Scientist: The target is sporulation initiation phosphotransferase F from Bacilli, a relay protein in the signalling that starts spore formation. Its sequence is MKGKVLIVDDQFGIRILLNEVLQKEGYDTYQAANGVHALEIVTKYSPDLVLLDMKIPGMDGIEILKRMKVIDPDIRVIIMTAYGELDMIQEAKELGALTHFAKPFDIDDIRAAVKKYIPISTN

The starting binder is a nanobody, numbered sequentially rather than by an antibody scheme: QVQLQESGGGLVQAGGSLRLSCAASGNIGSILFTGWYRQAPGKEREFVAGILSGGSTYYADSVKGRFTISRDNAKNTVYLQMNSLKPEDTAVYYCAVLIRENRGKIIVEEYWGQGTQVTVSS

A model of the two together, with the target as the first chain:
């Protein structure tokens, strides 16, 4: 009883790579290329954890995070940012983001963080 | 560092064909994924087509059956063959790669090209 993970990144290759890594770990995975689609997936599928790229064109990442928390106040979010985005990281954490990763990223660190923060099913 | 050079863009009439090239050079390491993206004026950049290091290919629904991605490993070049072009395919087309850094870990780094203009006249 693995969790549901939503990957939000406009870079298709990153979504596919992370999808494969997380599916291999036994999670159900969802992908969104933009904020509108991400919010639709949160509404429809109630993912347990979101990996959210803060640099998605269109809706800014802080706005996406706020709207996700309105839809599901218990949703767990890990953000991904460009290196040196300290103000954005602080704002996201005040809004309830669990932790952050800079790009470029270490796949093993992502895998470990998802395992650490995703809720464990009772079964 | 990695440099990406797109080429093959231009002006073509609807129904025509173009072939885009994305040549990678520099400290390439191990390329995990190469993708083509496009951005039309006033629109968000969108995925067009991509190819994994293992050869699996992916296409946006809007281009399936018309566009074909392929790779020449000897030249570190990825091609996008665009057939049956439509005015709505008009955009700046960007190549991007994901590279595995050789540090004993799977460190993923992305690089983007500067873009090539494709204009499809009606």

Which site does it cover?

Colleague: A helical stretch that includes the target's F12, G13, I14, I16 and L17, the adjoining Q11, and a nearby segment from K103 to D109. The structures and binding effects here are a prediction model's presumably sensible guesses, and none is a measurement.

Scientist: What does the binder's Y58P, in CDR2, do?

Colleague: It is predicted to diminish binding. Y58 lies against the target's F12. Proline still touches that ring, but probably offers less surface and constrains the backbone. The binder's L98 also loses contact with the target's Q11.

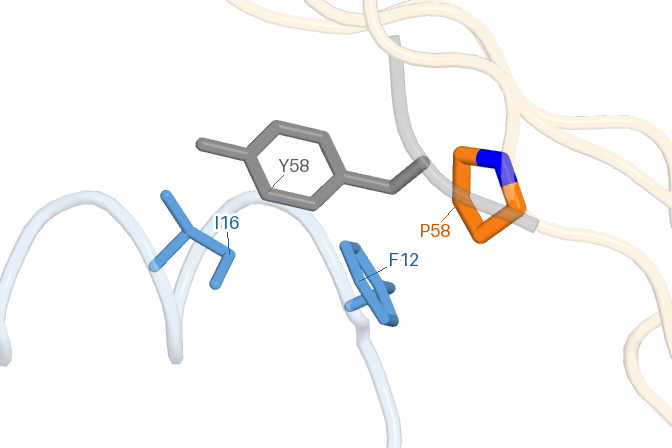
Y58P beside the target's F12 and I16, with the old side chain gray, the new one orange and target residues blue. Here and below, any dashes link polar atoms that lie close in one sampled model; a bond that most other predictions lack is treated as absent in the text.

Scientist: And Y58D?

Colleague: Predicted affinity falls sharply. The model cannot place this variant reliably, so its contacts are unknown, but a short, charged side chain is plausibly a poor partner for the target's F12.

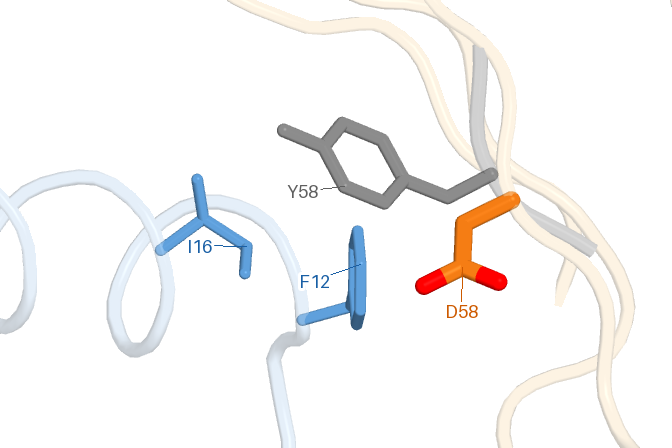
Y58D with the target's F12 and I16.

Scientist: What about Y58F?

Colleague: That is predicted to be neutral. Phenylalanine keeps the contact with the target's F12, suggesting that the ring matters and the hydroxyl is dispensable. The starting design remains the current lead.

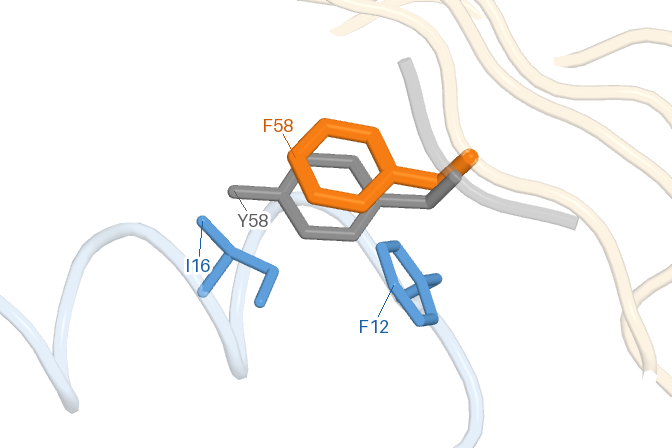
Y58F near the target's F12 and I16.

Scientist: Suppose Y58R comes with I106S and E110L in CDR3?

Colleague: The variant is predicted to bind far worse. In the current lead, besides the ring at 58, I106 makes a backbone hydrogen bond with the target's I107, while E110 only grazes the target's Q11, I14 and K103. No dependable pose emerges, and the blame cannot be divided.

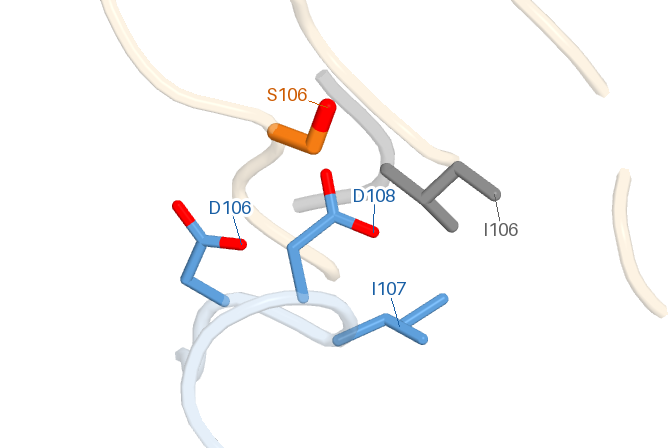
I106S with the target's D106, I107 and D108.

Scientist: And Y58R alone?

Colleague: It is expected to reduce affinity, though less than the triple change. The pose is again uncertain; presumably flexible, charged arginine covers the target's F12 less well than a ring.

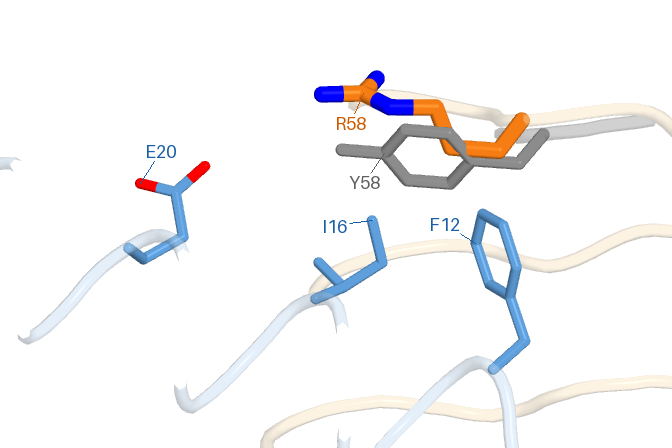
Y58R near the target's F12, I16 and E20.

Scientist: How do Y58I, I106V and V108W fare together?

Colleague: They are predicted to be strongly deleterious. The binder's V108 normally nestles against the target's L17, F105 and I107, with a backbone hydrogen bond to F105. Tryptophan might crowd that spot, but the ring at 58 is gone too, and no trustworthy pose settles the question.

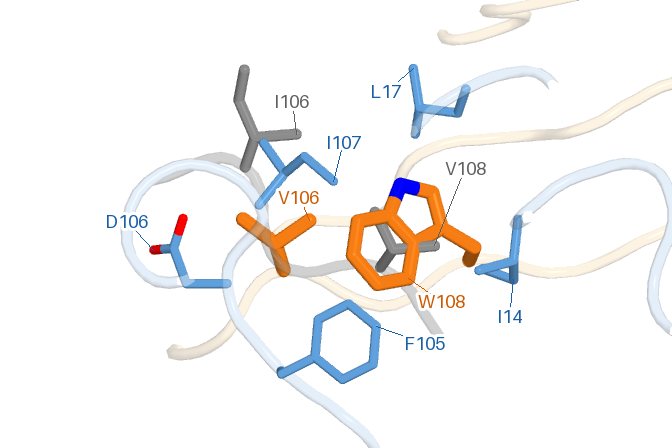
V108W and I106V with the target's I14, L17 and F105 to I107.

Scientist: What happens with F33W, in CDR1?

Colleague: Predicted affinity holds steady. F33 covers the target's F12 and G13, where glycine leaves room for a ring. Tryptophan also reaches I16, and the binder's L32 meets the target's L17. However, the binder's framework Y37 loses its hydrogen bonds to the target's Q11 and F12 backbone, so gains and losses may cancel. The change is not kept.

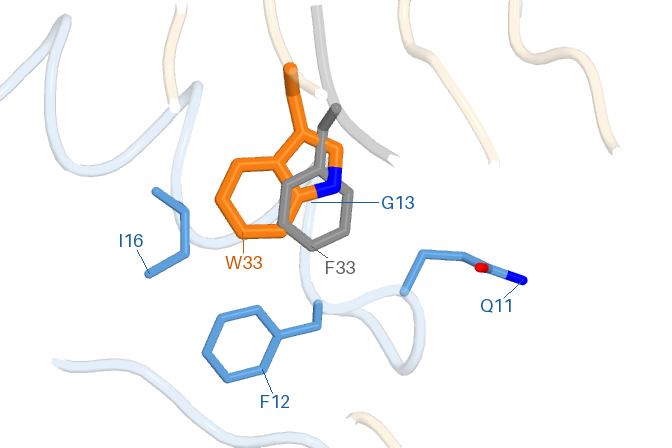
F33W with the target's Q11, F12, G13 and I16.

Scientist: And F33L?

Colleague: This variant is predicted to bind worse, and its placement is unclear. Since both aromatics are tolerated, leucine may be too small to cover the target's F12 and G13.

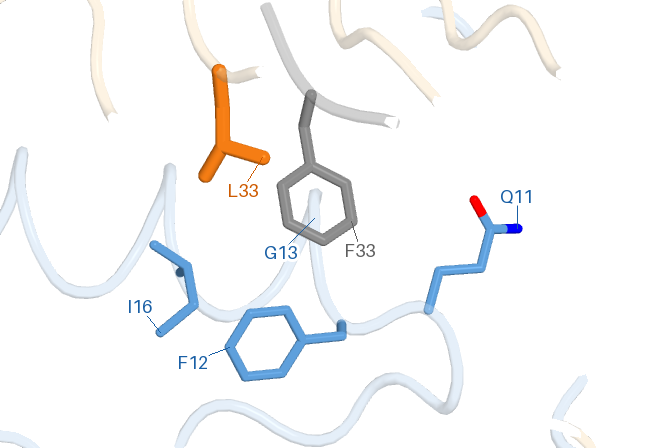
F33L beside the target's Q11, F12, G13 and I16.

Scientist: What does N102D in CDR3 do?

Colleague: It is predicted to leave binding about the same. Neither side chain touches the target consistently. Elsewhere the binder's L32 gains contact with the target's L17, while Y37 loses contacts with Q11 and F12. It is not carried forward.

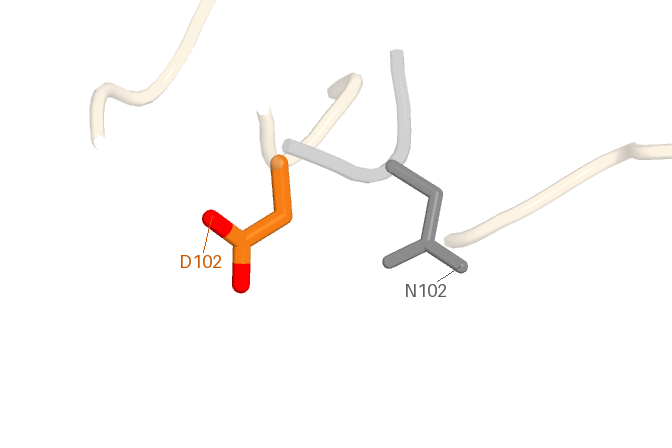
N102D, with no target residue close enough to draw.

Scientist: How about L98Y, also in CDR3?

Colleague: It is predicted to be deleterious. L98 fits against the target's Q11, G13 and I14. Tyrosine may be too bulky there, although the pose is too uncertain to show a clash.

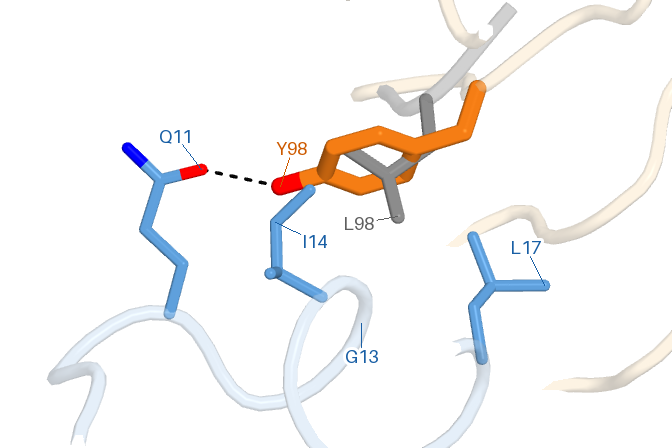
L98Y with the target's Q11, G13, I14 and L17.

Scientist: And Y58R with K105N and V108S?

Colleague: Predicted affinity falls. Asparagine cannot keep K105's salt bridge to the target's D106, and serine lacks V108's hydrophobic surface. But the pose is unresolved and Y58R is unfavorable alone, so their own effects remain unknown.

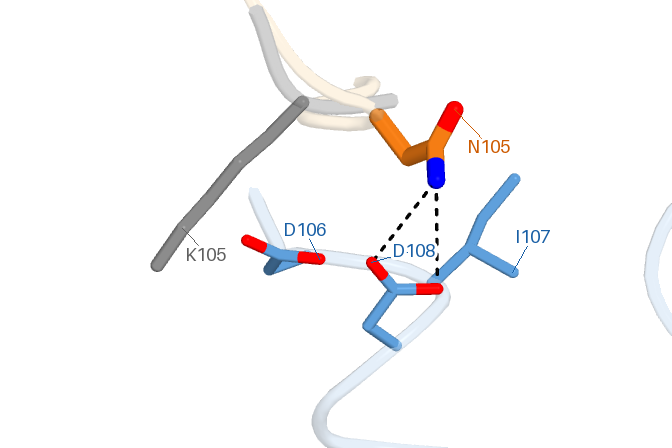
K105N near the target's D106, I107 and D108.

Scientist: What about L32Y, in CDR1?

Colleague: It is predicted to boost binding greatly. Leucine only brushes the target's L17, whereas tyrosine rests against it and hydrogen-bonds to the target's E20. A ring with a polar tip seems well suited to a hydrophobic patch edged by an acid. Although L98 loses contact with the target's Q11, this becomes the current lead.

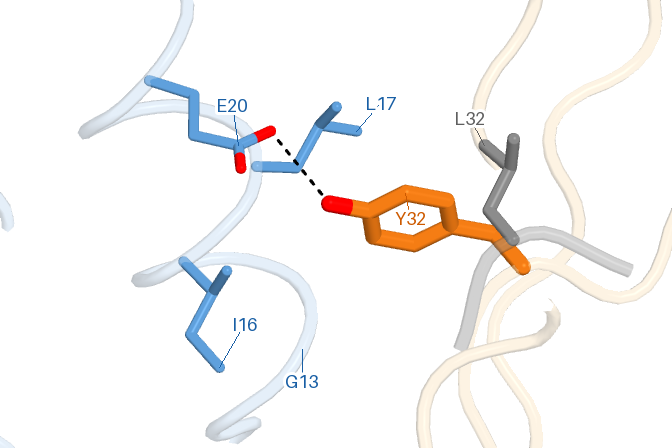
L32Y with the target's G13, I16, L17 and E20.

Scientist: On that design, what does E110L do?

Colleague: It is expected to reduce affinity. Here E110 forms a salt bridge with the target's K103, despite lying near the target's acidic D9 and D53. Leucine touches the target's Q11 and I14 instead, and Y37 trades its hydrogen bonds to Q11 and F12 for one to the G13 backbone. The lost polar contacts apparently outweigh the added packing.

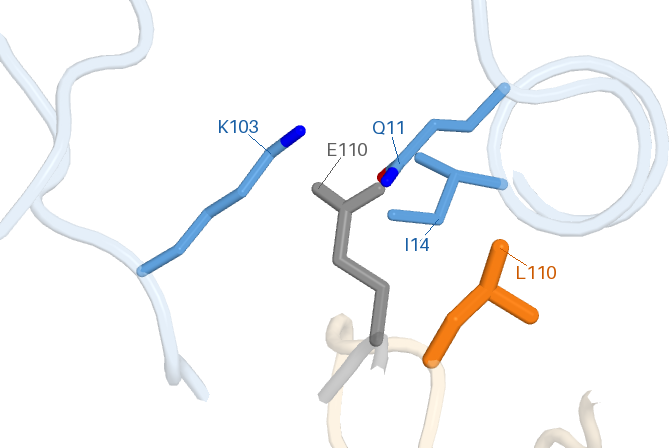
E110L beside the target's Q11, I14 and K103.

Scientist: And Y32H?

Colleague: Predicted affinity drops steeply. Histidine keeps neither tyrosine's contact with the target's L17 nor its hydrogen bond to E20. It is probably too short and polar to span both.

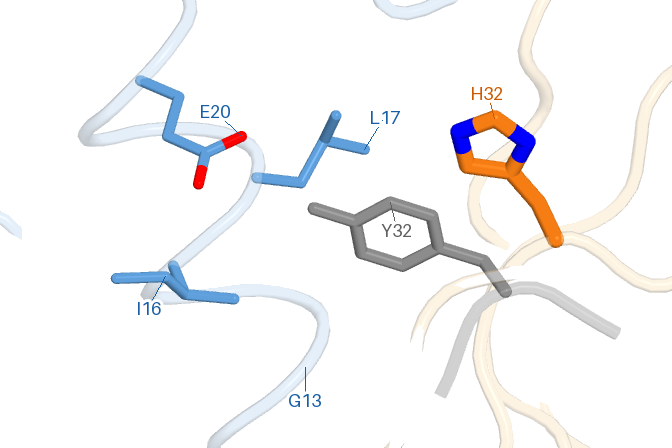
Y32H near the target's G13, I16, L17 and E20.

Scientist: What about L98S?

Colleague: It is predicted to diminish binding severely. Serine still touches the target's I14 but leaves G13, and Y32 loses its hydrogen bond to the target's E20. Together with L98Y, this suggests that the position needs a medium-sized hydrophobic side chain.

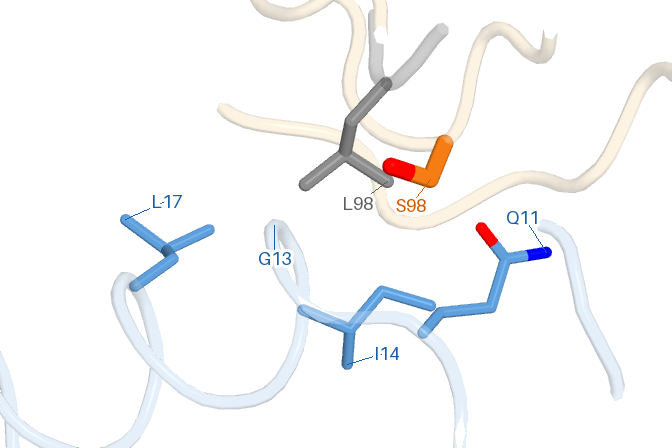
L98S with the target's Q11, G13, I14 and L17.

Scientist: How about Y58W, V108K and E110T together?

Colleague: That variant is predicted to bind much worse. W58 preserves contact with the target's F12 and I16, but K108 abandons valine's hydrophobic site and barely reaches the target's P104. T110 swaps the salt bridge with K103 for a hydrogen bond to Q11. The backbone pairing also shifts, with the binder's K105 and I107 now bonding to the target's I107 and F105, respectively. The charge at 108 is a plausible culprit, but no variant isolates it.

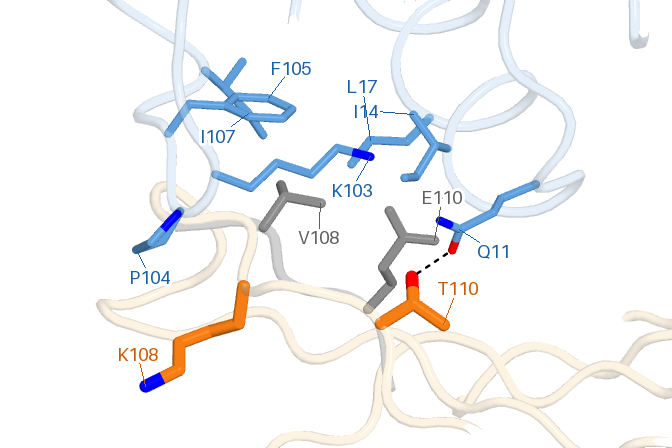
V108K and E110T with the target's Q11, I14, L17, K103, P104, F105 and I107.

Scientist: And T34S, L98I and K105R?

Colleague: Together they are expected to enhance affinity. Position 34, in CDR1, makes no lasting target contact either way. I98 keeps the target's G13 and I14 and regains Q11, while R105 forms salt bridges with both the target's D106 and D109, where lysine reaches only D106. Either gain could help, though neither is tested alone. All three changes join the current lead.

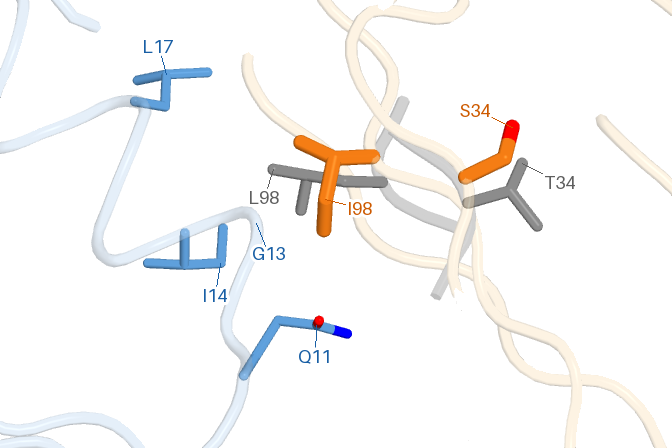
L98I and T34S with the target's Q11, G13, I14 and L17.

Scientist: Which design is best overall?

Colleague: That one, carrying L32Y, T34S, L98I and K105R. It is predicted to bind far better than the start, with a confidently modelled interface. Its sequence is QVQLQESGGGLVQAGGSLRLSCAASGNIGSIYFSGWYRQAPGKEREFVAGILSGGSTYYADSVKGRFTISRDNAKNTVYLQMNSLKPEDTAVYYCAVIIRENRGRIIVEEYWGQGTQVTVSS

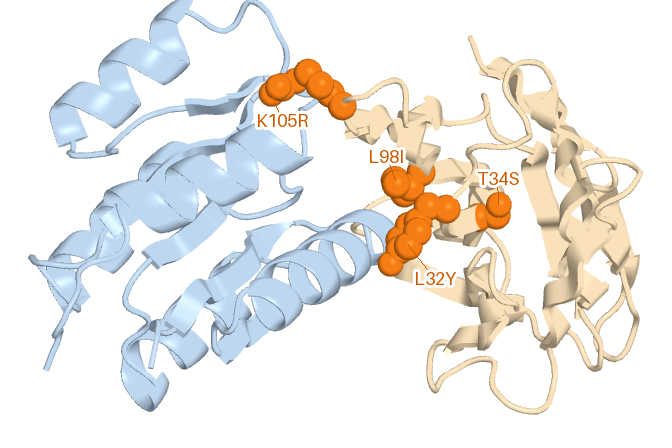
The final complex, with the target pale blue, the binder pale orange and side chains that differ from the start as orange spheres.

Scientist: So what does this target want from a binder?

Colleague: The predictions favor aromatic rings around the target's F12, from binder positions 33 and 58 alongside framework Y37 and F47. They favor tyrosine at 32, spanning the target's L17 and E20, and leucine or isoleucine at 98, against G13 and I14.

In CDR3, the favored design keeps backbone hydrogen bonds from the binder's I106 and V108 to the target's I107 and F105, with valine filling the hydrophobic site. Around that, it pairs opposite charges: binder R105 with target D106 and D109, binder E110 with target K103, and framework R45 with target D10.

The predictions argue against proline or a charge at 58, leucine at 33 or 110, histidine at 32, and a tiny polar or bulky aromatic side chain at 98. Replacing V108 also looks risky, though that evidence comes only from combined changes.